How can a small helical protein grip a surface where aromatic rings sit among positive and negative charges? This site on 3-dehydroquinate dehydratase poses that problem: covering a ring is usually favorable, while stripping water from a charge is costly. Every structure and binding effect described here is predicted by computation, not measured.

Target: MKILVIHGPNLNMLGRREPEVYGSVTLDEINAILQERAAAVGVTLLTVQSNHEGALIDFLQAEGWDADGIIINPGALTHYGLALRDALAMLKAPIIEVHLSNVYRREPFRHTSVIAPVATGQIAGLGWRGYLLAIEWLLGTRGQGPGTRDQALGTRD

Starting minibinder, 87 residues: PSIEERFRMNMREARKLIDRAIALLRAGKSSEDPEVVRVLWAIFEILFAISDDGMMSPRMEEYVEMLLEGYRNGDVAMLIEALKGLR

Folding the sequences together gives this model.
């Protein structure tokens, strides 16, 4: 199983700016926690951070076709990263959009995500633990068979 | 620097980029032109930084929403209106 973790612009500055909004945990610490979880369950985890949309697109083109899951925090590209959206839309893997803050409790101009229409789901407002929740959700898709009695009522297969 | 000093520096830089963006759009460049995109993205980065510092007025928020909507829809007239309002 291969999972990609995509970090958008300025996320390399986590722990140094706006800790009241984004928390004190650094991006290196987040990636280390995710890598430890992936290693414990035999998952290949590839991470990228860039301030450049083209670099994120290049990574998705290089690694995304055979990925089993994608976790993306687009940063500000959430609101205007149209080419990133198109790059994600070409891929078959489930896509989990993650935000550290609850963007819907913030200014109205933050309420529209251009990524959301191509995402499988979103996790917002749960801090860095949102990345772990996204990994756990993706791990839950391993070895699932269709139409079993163990499926939660009202969930989609 | 203090939040107020950062705001003044950010607004000074934003105004230069806004003037550049308006000039490009008035010269007939589309919202998809690579230089227009590069300049608008620099403006977005500054505006989000101003917002994160808590220095954005409700009036500025309205123009930021208009700017983002204009960008998403390729609406050059809306882009110019929003840029003028933010200048």
């Amino acid at each position: 199983m291969k999972i990609l973790v995509i970090h958008g612009p300025n996320l390399n500055m986590l722990g140094r700016r706006e800790p009241e909004v984004y928390g004190s945990v650094t991006l290196d610490e987040i990636n280390a926690i995710l890598q430890e979880r992936a290693a414990a369950v035999g998952v290949t985890l590839l991470t990228v951070q860039s301030n450049h949309e083209g670099a994120l697109i290049d990574f998705l083109q290089a690694e995304g076709w055979d990925a089993d899951g994608i976790i993306i925090n687009p940063g500000a590209l959430t609101h205007y990263g149209l080419a990133l959206r198109d790059a994600l839309a070409m891929l078959k893997a489930p896509i989990i959009e993650v935000h550290l803050s609850n963007v819907y409790r913030r200014e109205p101009f933050r309420h529209t995500s251009v990524i959301a229409p191509v995402a499988t789901g979103q996790i917002a407002g749960l801090g860095w633990r949102g990345y772990l929740l996204a990994i756990e959700w993706l791990l839950g898709t391993r070895g699932q068979g269709p139409g079993t009695r163990d499926q939660a009522l009202g969930t989609r297969d | 620097p203090s939040i107020e000093e950062r705001f003044r520096m950010n607004m000074r830089e934003a105004r230069k980029l806004i003037d550049r963006a308006i000039a490009l759009l008035r010269a007939g460049k589309s919202s998809e032109d690579p230089e227009v995109v590069r300049v608008l993205w620099a403006i977005f980065e500054i505006l989000f930084a101003i917002s994160d510092d808590g220095m954005m007025s409700p009036r500025m928020e309205e123009y930021v929403e208009m700017l983002l909507e204009g960008y998403r829809n390729g609406d050059v007239a809306m882009l110019i209106e929003a840029l003028k309002g933010l200048r």

Each mutant is made from the reference, meaning the best binder design so far.

## Mutant 1: Phe44His

Problem: Phe44, on the binder's helix 2, rests against target Tyr80. What does Phe44His do?

Solution: Predicted binding is weaker. His44 still meets Tyr80, but its smaller, more polar ring probably packs less well.

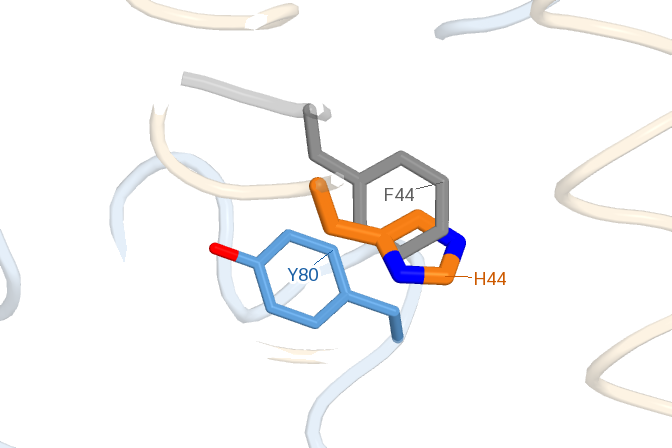
Phe44His beside target Tyr80, with the old side chain gray, the new one orange and target residues blue. In every panel, a dashed line is a polar contact in that particular model; the text counts only contacts that most of the models share.

## Mutant 2: Asp52Ala

Problem: Asp52 on helix 2 forms salt bridges with target Arg17, Arg106 and Arg110, hydrogen-bonds to Tyr22 and lies near the like-charged Glu18. How does Asp52Ala fare?

Solution: The score is essentially level, so the reference stays. Ala52 only grazes target Arg17 and Glu18. Relief from repulsion may offset the lost attractions.

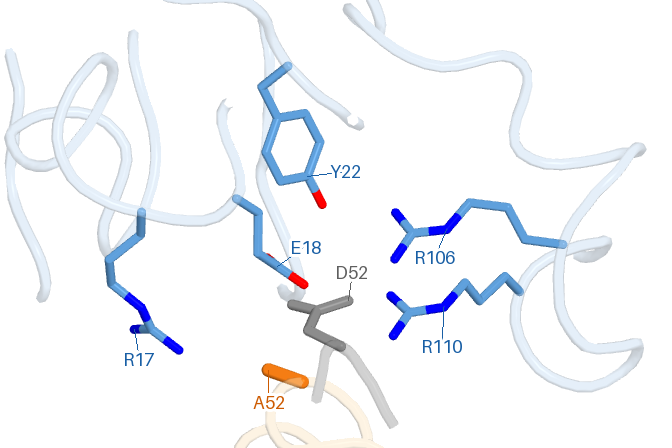
Asp52Ala with target Arg17, Glu18, Tyr22, Arg106 and Arg110.

## Mutant 3: Ser51Asp+Leu68Tyr

Problem: Ser51 on helix 2 hydrogen-bonds to target Glu107 and Arg110, while Leu68 on helix 3 contacts target His79, Tyr80 and Phe109. What if both change?

Solution: The modelled interface deteriorates sharply, leaving no reliable placement for the binder. Aspartate may repel Glu107, or tyrosine may crowd its neighbors.

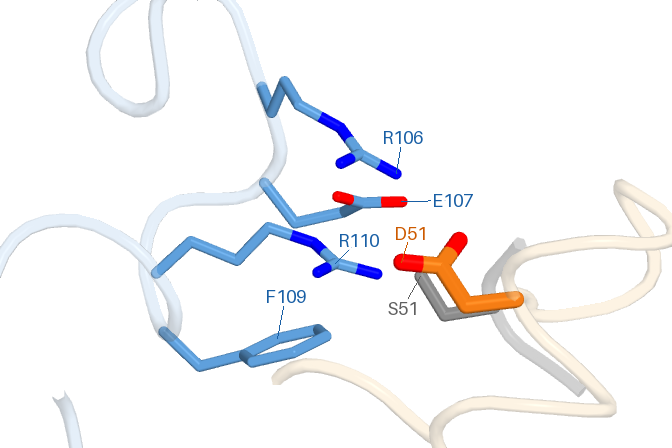
Ser51Asp laid onto the reference pose, with target Arg106, Glu107, Phe109 and Arg110.

## Mutant 4: Phe48Asp+Asp52Gly

Problem: Phe48 on helix 2 nestles among target Ala76, His79, Tyr80, Phe109 and Arg110, and binder Asp52 pairs with target arginines. What do aspartate and glycine do here?

Solution: This mutant is far inferior by the score, and its position is uncertain. Since Asp52Ala is tolerated, suspicion falls on replacing the ring with a charge, though glycine may also loosen the helix.

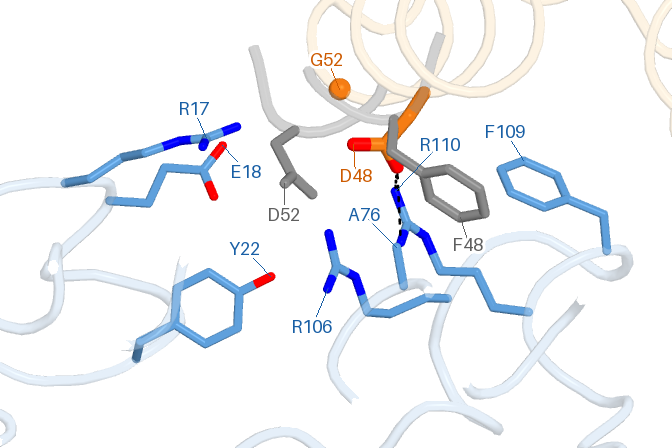
Phe48Asp+Asp52Gly with target residues including Arg17, Ala76, Phe109 and Arg110.

## Mutant 5: Glu45Lys+Phe48Leu

Problem: Glu45 on helix 2 just brushes target Tyr80, while binder Phe48 sits among the target's rings. What follows from lysine at 45 and leucine at 48?

Solution: Predicted binding is much weaker, and no dependable arrangement emerges. Leucine may not fill the ring's space, but the charge reversal could also contribute.

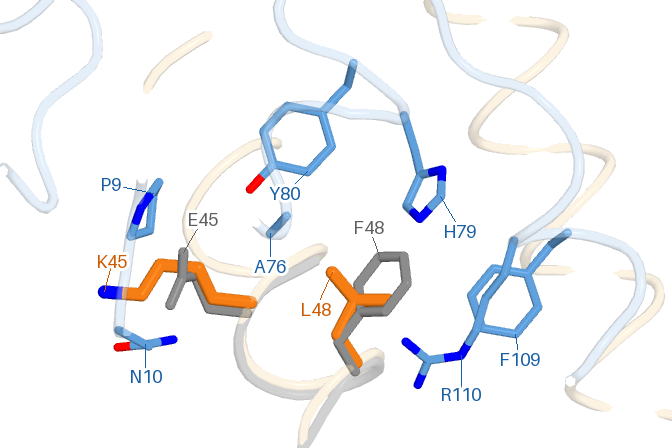
Glu45Lys+Phe48Leu with target residues including Pro9, His79, Tyr80 and Phe109.

## Mutant 6: Glu45Leu+Arg72Leu

Problem: Glu45 skims target Tyr80. Arg72, on binder helix 3, hydrogen-bonds to the target's His79 backbone and touches Thr112 and Val114. How do two leucines compare?

Solution: The modelled interface deteriorates. Leu45 reaches target Pro9 and Leu72 meets target Leu82 and Val114, but the backbone bond and some packing elsewhere disappear. Those losses plausibly outweigh the gains.

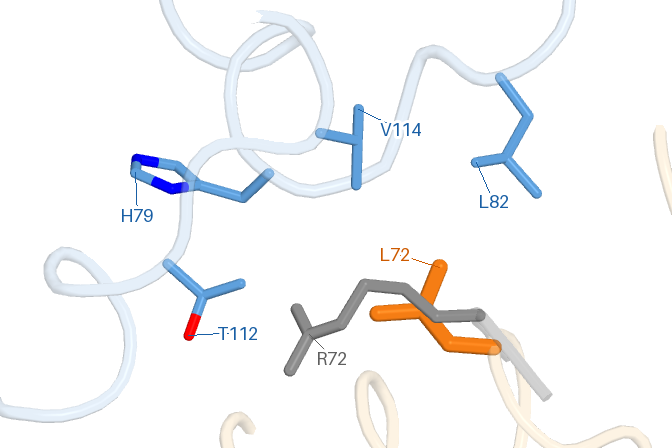
Arg72Leu with target His79, Leu82, Thr112 and Val114.

## Mutant 7: Phe48Asn+Tyr71Phe

Problem: Phe48 lies in the target's aromatic cluster, and Tyr71 on helix 3 leans on target Tyr80 and Leu82. What if the first becomes an amide and the second loses its hydroxyl?

Solution: Predicted binding is far weaker, with no trustworthy pose. Losing the Phe48 ring is the likelier cause, although neither mutation is tested alone.

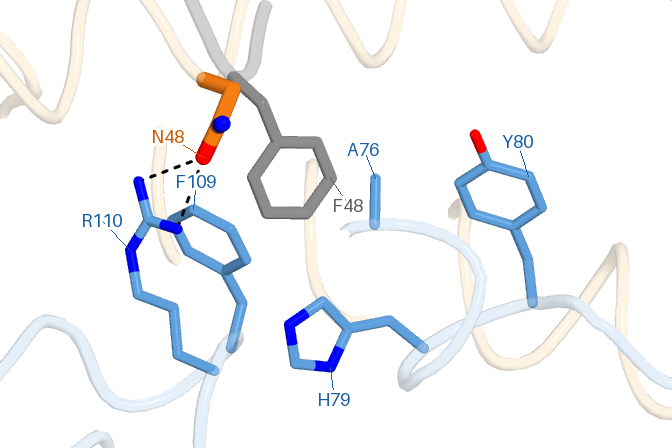
Phe48Asn with target Ala76, His79, Tyr80, Phe109 and Arg110.

## Mutant 8: Trp41Leu+Glu61Lys

Problem: Trp41 on helix 2 touches target Glu53, Leu77 and Tyr80. Glu61 on helix 3 lies against target Phe109 and the like-charged Glu107. What do leucine and lysine bring?

Solution: The modelled interface improves, and this mutant becomes the reference. Leu41 keeps only Tyr80, Lys61 retains both neighbors, and binder Asp52 loses its bridge to target Arg17. Removing repulsion from Glu107 may help, but the two mutations' effects cannot be separated.

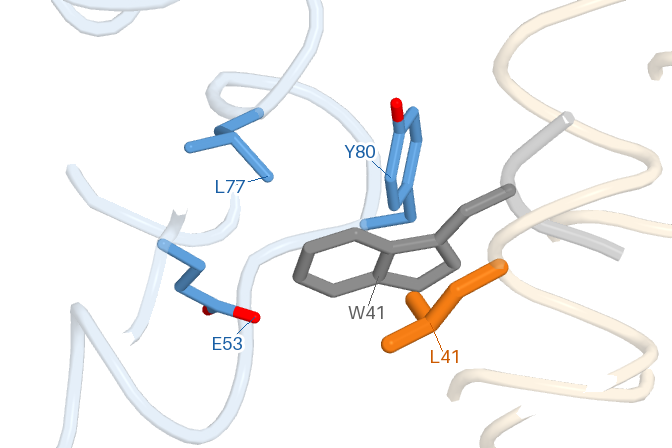
Trp41Leu with target Glu53, Leu77 and Tyr80.

## Mutant 9: Leu41His

Problem: The binder's new Leu41 contacts target Tyr80. How does Leu41His compare?

Solution: It is far superior by the score and is carried forward as the reference. His41 also touches just Tyr80, so the contacts do not explain the gain. A compact polar ring may suit a spot near target Glu53.

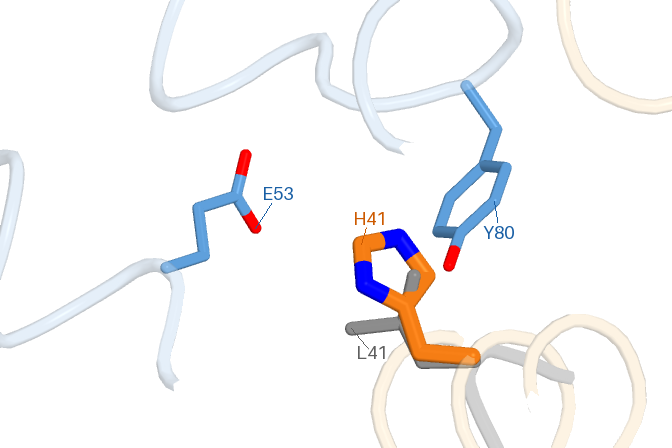
Leu41His with target Glu53 and Tyr80.

## Mutant 10: Met56Asp+Arg72Leu

Problem: Met56, in a binder loop, rests on target Phe109, while binder Arg72 engages the target's His79 backbone, Thr112 and Val114. What happens with aspartate and leucine?

Solution: Predicted binding is much weaker. Asp56 leaves Phe109 and sits near target Glu107, and Leu72 again gives up the backbone bond while contacting target Leu82 and Val114. Repulsion and lost anchoring probably outweigh a new salt bridge from binder Lys61 to Glu107.

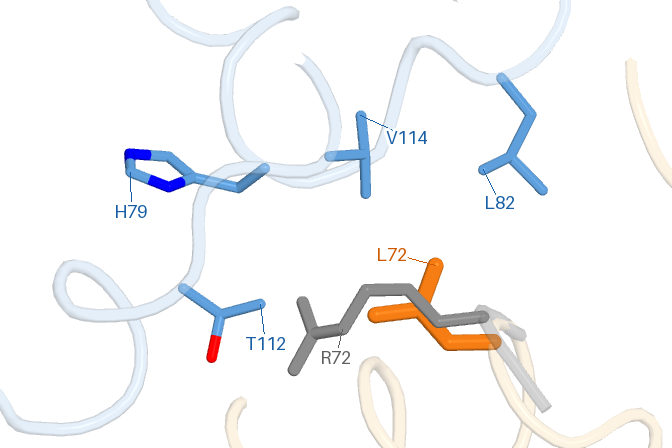
Arg72Leu with target His79, Leu82, Thr112 and Val114.

## Mutant 11: Phe44Val

Problem: Binder Phe44 lies against target Tyr80. What is the effect of a small, branched valine?

Solution: The mutant is inferior by the score. Val44 keeps that contact, but binder Phe48, Ser51 and Leu68 lose their links to target Tyr80, Arg110 and His79, respectively. The phenyl ring may help seat its neighbors.

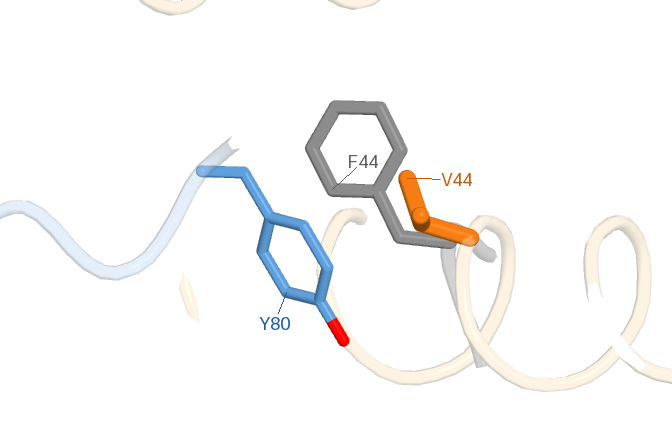
Phe44Val beside target Tyr80.

## Mutant 12: Lys61Tyr+Tyr71Trp

Problem: On helix 3, Lys61 touches target Glu107 and Phe109, and Tyr71 touches target Tyr80 and Leu82. How do bulkier aromatics fare?

Solution: The modelled interface deteriorates greatly. Tyr61 gains a hydrogen bond to Glu107 and Trp71 one to the Tyr80 backbone, yet binder Met56 loses Phe109. The contacts hardly explain so large a drop; added bulk or the lost positive charge might.

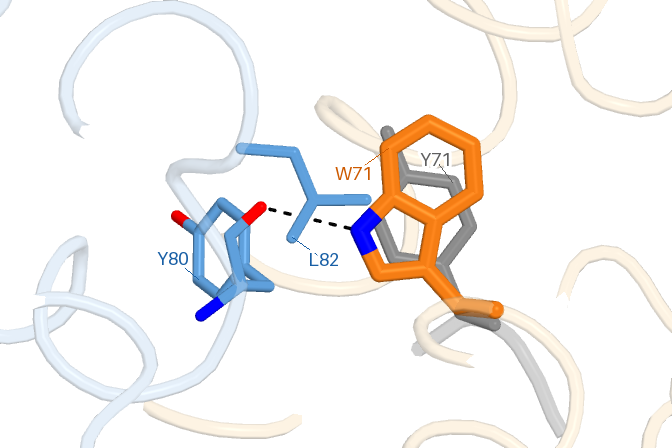
Tyr71Trp with target Tyr80 and Leu82.

## Mutant 13: His41Ile

Problem: Binder His41 sits against target Tyr80. What does His41Ile change?

Solution: Predicted binding becomes far weaker, although Ile41 retains the contact. With leucine also trailing histidine, ring shape or polarity seems to matter more than greasiness here.

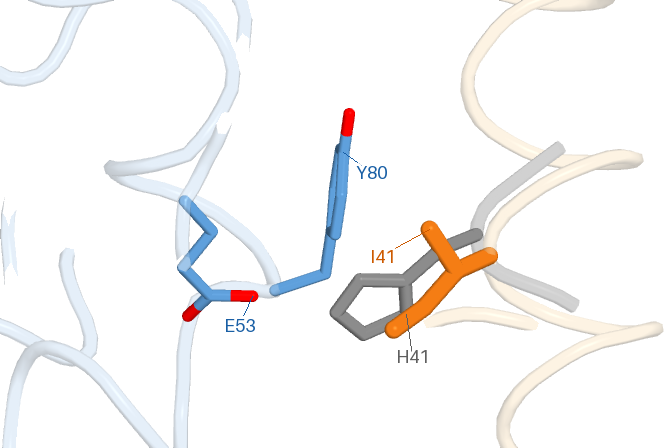
His41Ile with target Glu53 and Tyr80.

## Mutant 14: Phe44Pro+Leu68Val

Problem: Binder Phe44 and Leu68 share target Tyr80, and Leu68 also meets target His79 and Phe109. What comes of proline and valine?

Solution: By the score, the pair is greatly inferior. Pro44 still touches Tyr80, but Val68 keeps only His79. Binder Phe48 and Ser51 lose contacts too, while new ones form at target Pro9 and Tyr22. Proline may distort helix 2, and valine may be too short.

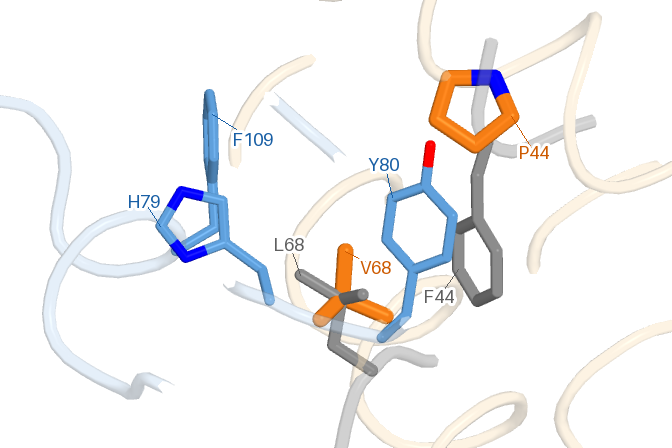
Phe44Pro+Leu68Val with target His79, Tyr80 and Phe109.

## Mutant 15: Glu65Gln

Problem: Glu65 on helix 3 lies along target Phe109. What if its acid becomes an amide?

Solution: Predicted binding is about the same, and the reference stands. Gln65 keeps the packing and adds a hydrogen bond to the Phe109 backbone, which perhaps merely replaces one to water.

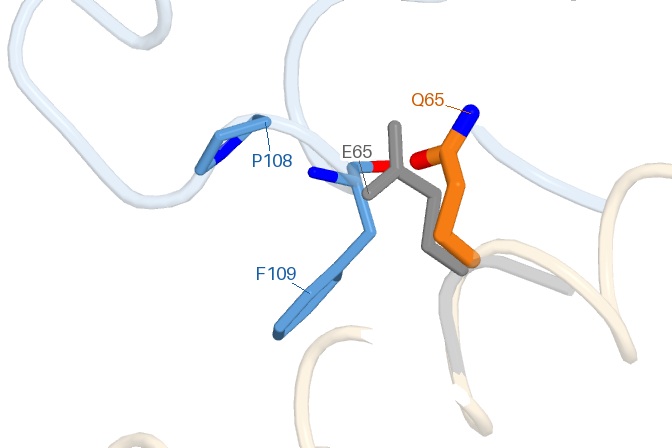
Glu65Gln with target Pro108 and Phe109.

## Mutant 16: Leu68Arg

Problem: Binder Leu68 fits among target His79, Tyr80 and Phe109. How does a long, charged arginine behave there?

Solution: The modelled interface deteriorates severely. Arg68 touches target His79 and Thr112 but neither of the other rings, and binder Arg72 loses its backbone bond and Thr112 contact. The charge probably avoids the nonpolar patch and displaces its neighbor.

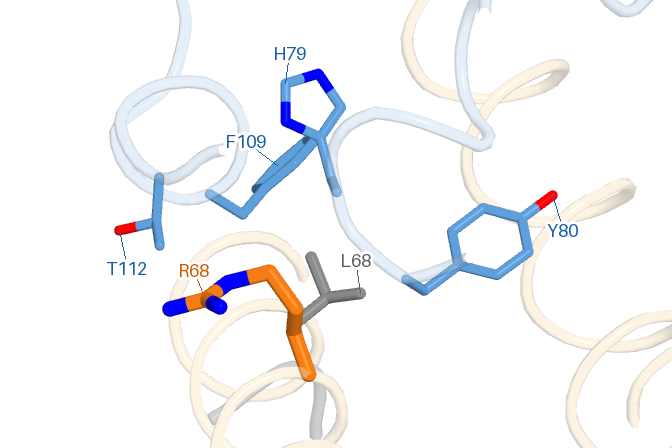
Leu68Arg with target His79, Tyr80, Phe109 and Thr112.

## What the target wants

The best design is mutant 9, which carries Trp41His+Glu61Lys relative to the start and is far superior to it by the score.

Final sequence: PSIEERFRMNMREARKLIDRAIALLRAGKSSEDPEVVRVLHAIFEILFAISDDGMMSPRMKEYVEMLLEGYRNGDVAMLIEALKGLR

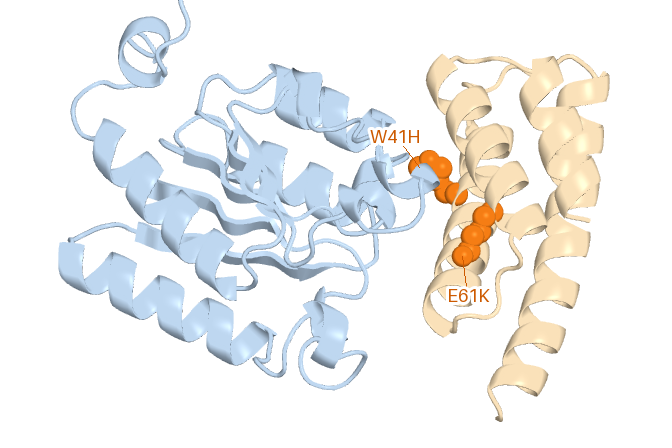
The final complex, with the target pale blue, the binder pale orange and side chains that differ from the start as orange spheres.

The predictions favor a nonpolar core against target His79, Tyr80 and Phe109, built from binder Phe44, Leu68 and probably Phe48, which is only ever changed alongside another residue. Beside that core, position 41 strongly prefers histidine to leucine or isoleucine.

Paired mutations give more tentative support to the binder's rim: lysine at 61 near target Glu107, a small hydrogen-bonding serine at 51, methionine at 56 and tyrosine at 71 for packing, and arginine at 72 to reach the target backbone. Position 52 tolerates alanine, and 65 tolerates glutamine.

The predictions disfavor shrinking or charging the core and, less certainly, placing acids near target Glu107 or proline within helix 2. An extra hydrogen bond or salt bridge is no guarantee of stronger predicted binding.